Scientist: The target is a DNA-binding CsgD family transcriptional regulator from Micromonosporaceae, possibly just one domain of it, and the starting design is a 70-residue minibinder.

Target: MAFLLRYAAPEPAGGALAIRVVVWQLTPVVTDGVRGWLRCDPRLLPVGPEDRADVVVLDPHGGPPGVVAEAHRRGSRVVAFGPAGLPCRAGAGAGIPCDTGAHACVGQDEGRLALIAAILAVAGGGTATAHAAPQLSERERTALVWWLRSMTKAAVARRMGISPHTVDMYIKRVRAKYAAAGWLLPTKADLLARAVEDGLVGPEDLLEIRRPGPVSP

Starting binder: GLEEIFEELFRIFYAFRRIFYYDDDYDDYYYYYYYYSDEYFRSNSKRILKVYLREKYGNEKLYDEFEKYI

How does it sit?

Colleague: All structures and outcomes here are computed, not measured. The binder's first and third helices cover a hydrophobic patch that includes target A189, L192, A193, V196, L206 and L207. Binder loop residues D23 and D27 form salt bridges with target K188 and R175, while binder R47 and K56 pair with target E197 and E204. Each round is compared with the best design so far, the reference.

Scientist: What do the binder swaps R11E and K46R do?

Colleague: The predicted effect is neutral, so neither is kept. Position 11 in the first helix only grazes target L207 with either charge, and position 46 in the third has no lasting contact.

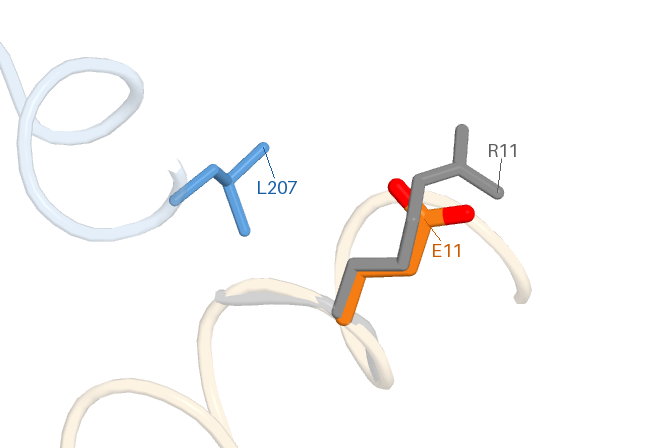
R11E beside target L207, with the old side chain gray, the new one orange and target residues blue. Throughout, dashed lines are the polar contacts of just the one model drawn; a bond that most other predictions lack is treated as absent in the text.

Scientist: And I12V with Y32N?

Colleague: The pair scores level with the reference, which stays. In the first helix, the smaller valine rests on target L206 instead of L207, and nearby contacts reshuffle. Position 32 in the second helix stays out of the interface.

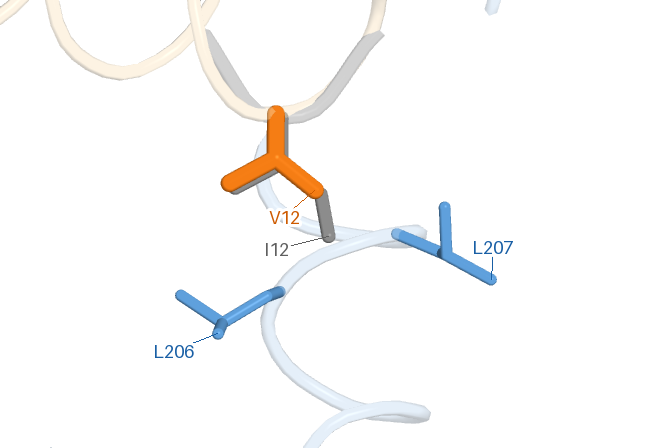
I12V with target L206 and L207.

Scientist: What about Y36L and S43Y?

Colleague: Together they are predicted to improve binding, and both carry forward. Loop position 36 makes no steady contact before or after. Serine 43 made none either, but tyrosine reaches from the third helix onto target L113 and A114. Covering that nonpolar surface is a plausible cause, though neither swap is tested alone. Binder E39 also gains a salt bridge with target R112.

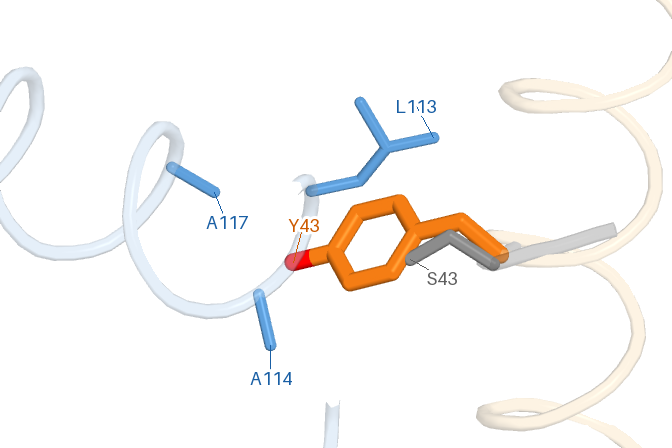
S43Y with target L113, A114 and A117.

Scientist: Next, Y26E with Y40H?

Colleague: This design outperforms the reference in silico and replaces it. Loop residue Y26 had no stable contact, whereas glutamate lies against target K188 and hydrogen-bonds to its backbone. In the third helix, position 40 trades packing on target L113 for a hydrogen bond to D190. Either new bond could help.

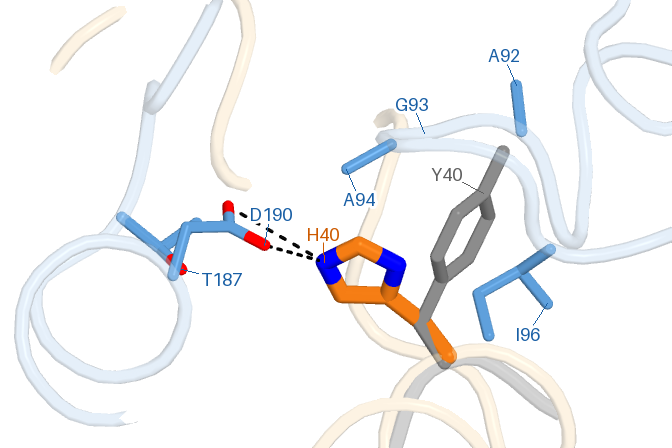
Y40H with target residues including I96, T187 and D190.

Scientist: How do F16T and F20Q fare?

Colleague: They are predicted to destabilize the complex severely and are dropped. In the first helix, F16 lay on target A189, L192 and L206, and F20 on A189. Neither polar replacement holds a contact, and the binder adopts a different pose. That suggests the rings, together at least, anchor this helix.

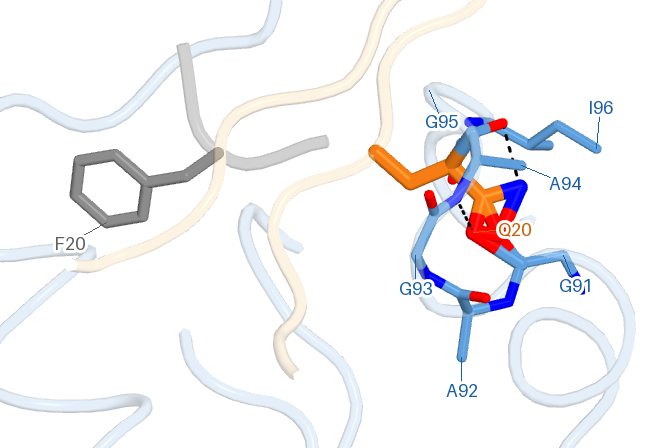
F20Q with the target stretch from G91 to I96.

Scientist: What does E39A do alone?

Colleague: It scores about even, so glutamate stays. In this reference, E39 in the third helix has no steady partner. Alanine settles against target A117 and A118, apparently adding too little to matter.

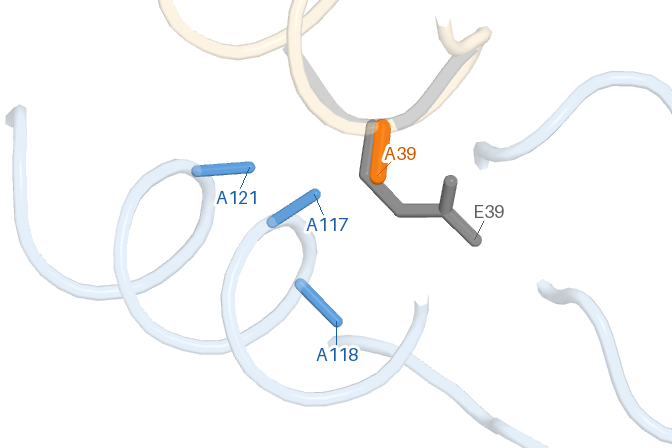
E39A with target A117, A118 and A121.

Scientist: And N44L?

Colleague: The predicted effect is positive, and this becomes the reference. Asparagine in the third helix hydrogen-bonded to target D190 and touched A193. Leucine gives up the bond but nestles against A189, D190 and A193. A moderately sized nonpolar side chain probably suits the two alanines better, and burying asparagine means stripping away its water. As the pose adjusts, binder Y35 also gains a hydrogen bond to target D41.

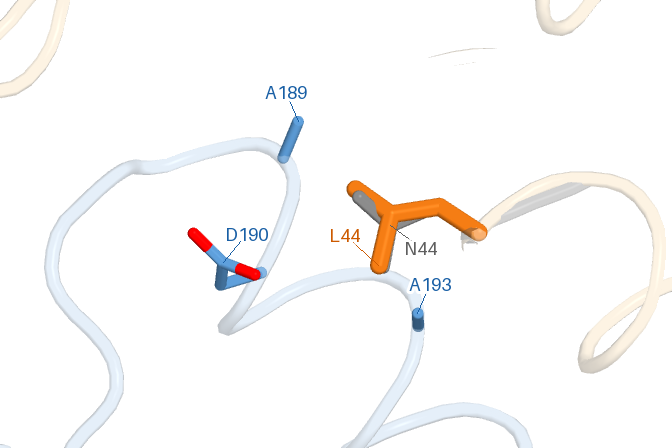
N44L with target A189, D190 and A193.

Scientist: What happens with A15Y?

Colleague: It is predicted to impair binding, so alanine stays. A15 sat against target L206 and L207. Tyrosine touches S150, L206 and I209, and hydrogen-bonds to S150 and the L148 backbone. However, binder F16 and I19 both lose target L206. The bulky ring may displace the first helix, costing more than its new bonds repay.

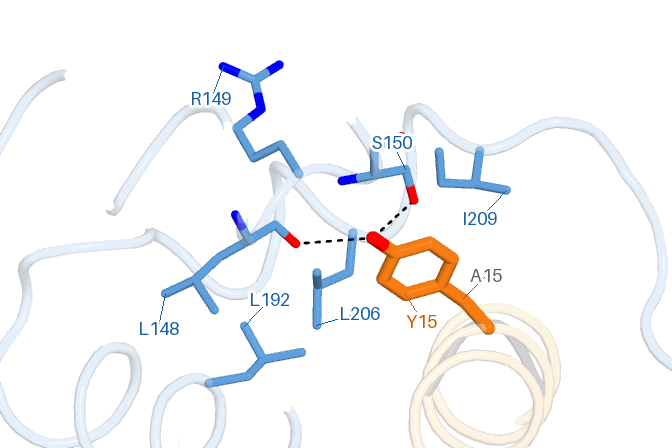
A15Y with target residues including L148, S150, L206 and I209.

Scientist: How about D27I with R47Y?

Colleague: That pair scores below the reference and is set aside. In the loop, isoleucine loses the salt bridge to target R175 and only brushes P186 and T187. In the third helix, tyrosine touches target I96 and replaces the E197 salt bridge with a hydrogen bond. Losing the charge pairs may outweigh relieving the repulsion between binder R47 and target R194.

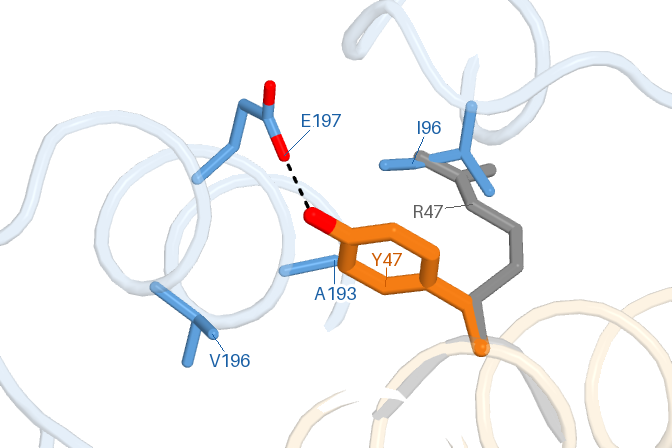
R47Y with target I96, A193, V196 and E197.

Scientist: And F20H with E26P?

Colleague: They underperform in silico, and neither is kept. Histidine loses the phenylalanine's contact with target A189, and proline loses the glutamate's hold on K188. Binder D27 also parts from target R175. Proline restricts the backbone and might reshape the loop, but either swap could be responsible.

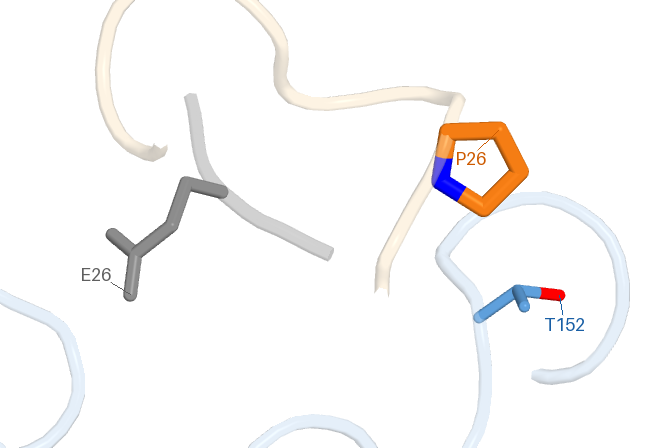
E26P with target T152.

Scientist: What about L44Y?

Colleague: The predicted effect is strongly negative, so leucine stays. Tyrosine touches the same target residues, A189, D190 and A193, and adds a hydrogen bond to D190, so its own contacts don't explain the drop. Perhaps the ring is too large here: the pose moves, and binder D25 and Y31 lose contacts.

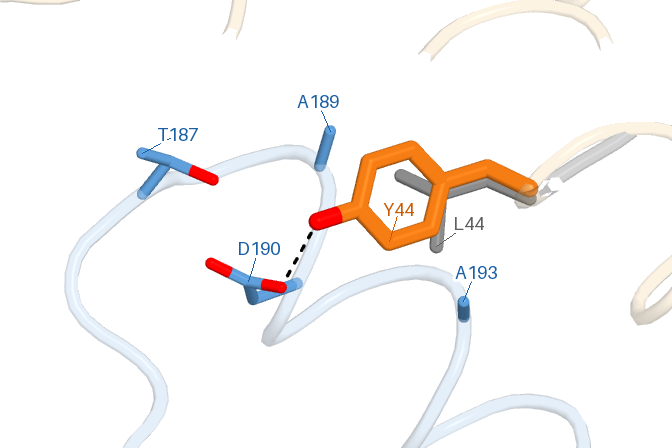
L44Y with target T187, A189, D190 and A193.

Scientist: What does F20L do?

Colleague: It is predicted to destabilize the complex and is discarded. Leucine still meets target A189, but binder Y35 loses its hydrogen bonds to target D41 and R43. Being nonpolar seems insufficient at position 20. The size and shape of phenylalanine may help set the pose.

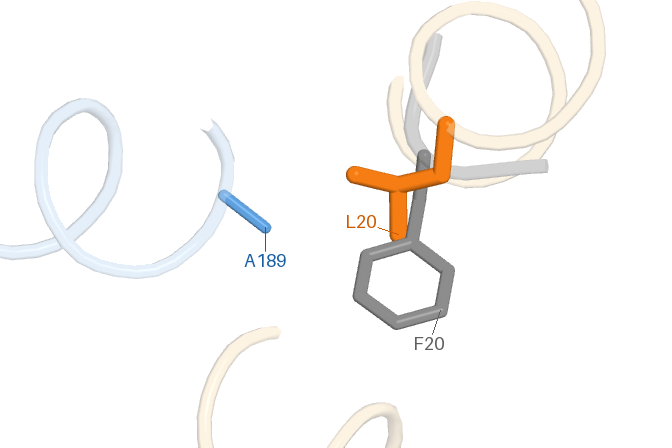
F20L with target A189.

Scientist: And E39D with H40S?

Colleague: The pair scores below the reference, which stands. In this reference, binder E39 bridges to target R112, H40 bonds to D190, and both touch L113. Aspartate merely skims target A94, and serine has no steady partner. The shorter side chains probably fall short of those sites, though their effects can't be separated.

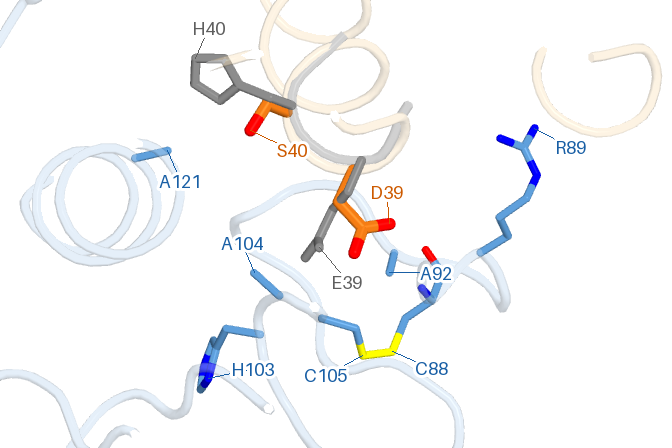
E39D and H40S with target residues including R89, A92 and H103.

Scientist: How do D27L and R47H fare?

Colleague: They are predicted to impair binding and are not carried forward. Leucine gives up target R175 and just grazes T187. Histidine touches target I96 and hydrogen-bonds to E197, without the salt bridge. This echoes the earlier round at these positions, but both rounds remove both bridges, so we can't say which matters more.

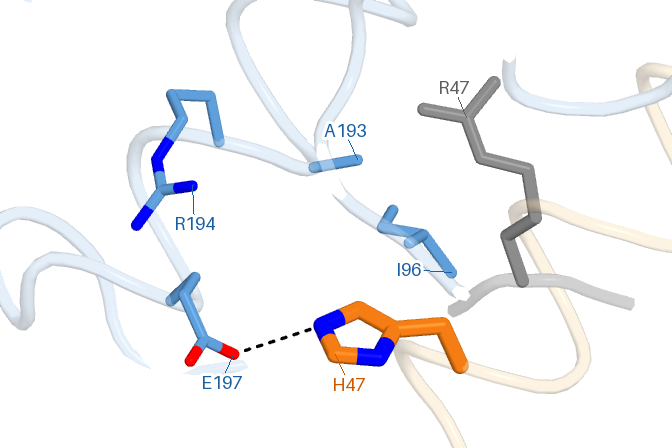
R47H with target I96, A193, R194 and E197.

Scientist: What about I19Y with H40Y?

Colleague: The predicted effect is negligible, so the reference stays. In the first helix, tyrosine 19 keeps the isoleucine's contacts with target L206 and I209, adds L148, K188 and L192, and bonds to the L148 backbone. Tyrosine 40 preserves the histidine's L113 contact and D190 bond. The extra contacts bring no evident gain, though the swaps could offset each other.

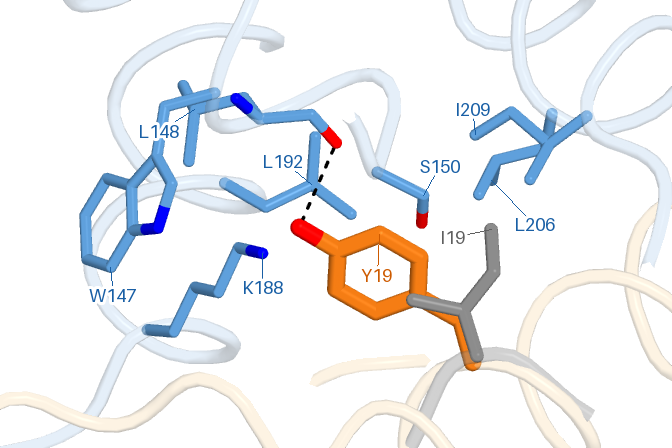
I19Y with target residues including L148, K188, L192, L206 and I209.

Scientist: Which design comes out best overall?

Colleague: The one carrying Y26E, Y36L, Y40H, S43Y and N44L. It scores far above the start, with a confidently predicted interface.

Final binder: GLEEIFEELFRIFYAFRRIFYYDDDEDDYYYYYYYLSDEHFRYLSKRILKVYLREKYGNEKLYDEFEKYI

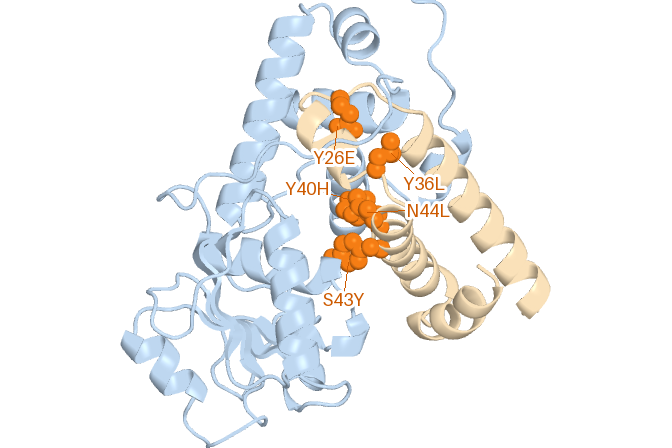
The whole final complex, with the target pale blue, the binder pale orange and side chains that differ from the start as orange spheres.

Scientist: So what does this target want from a binder?

Colleague: The predictions favor a closely fitted nonpolar core: phenylalanines at binder 16 and 20, a small residue at 15 and leucine at 44, supported by I12, I19, I48 and V51. These cover the target's surface from A189 to I209. Tyrosine at binder 43, against target L113 and A114, also appears useful.

Around that core, they favor acidic loop residues at binder 26 and 27 facing target K188 and R175, arginine at 47 facing E197, and a side chain at 40 that can hydrogen-bond to D190. That evidence comes from paired swaps, so individual credit is uncertain. They disfavor tyrosine at 15 or 44, replacing F20, making 16 and 20 polar together, shortening 39 and 40 together, and removing both salt bridges at 27 and 47.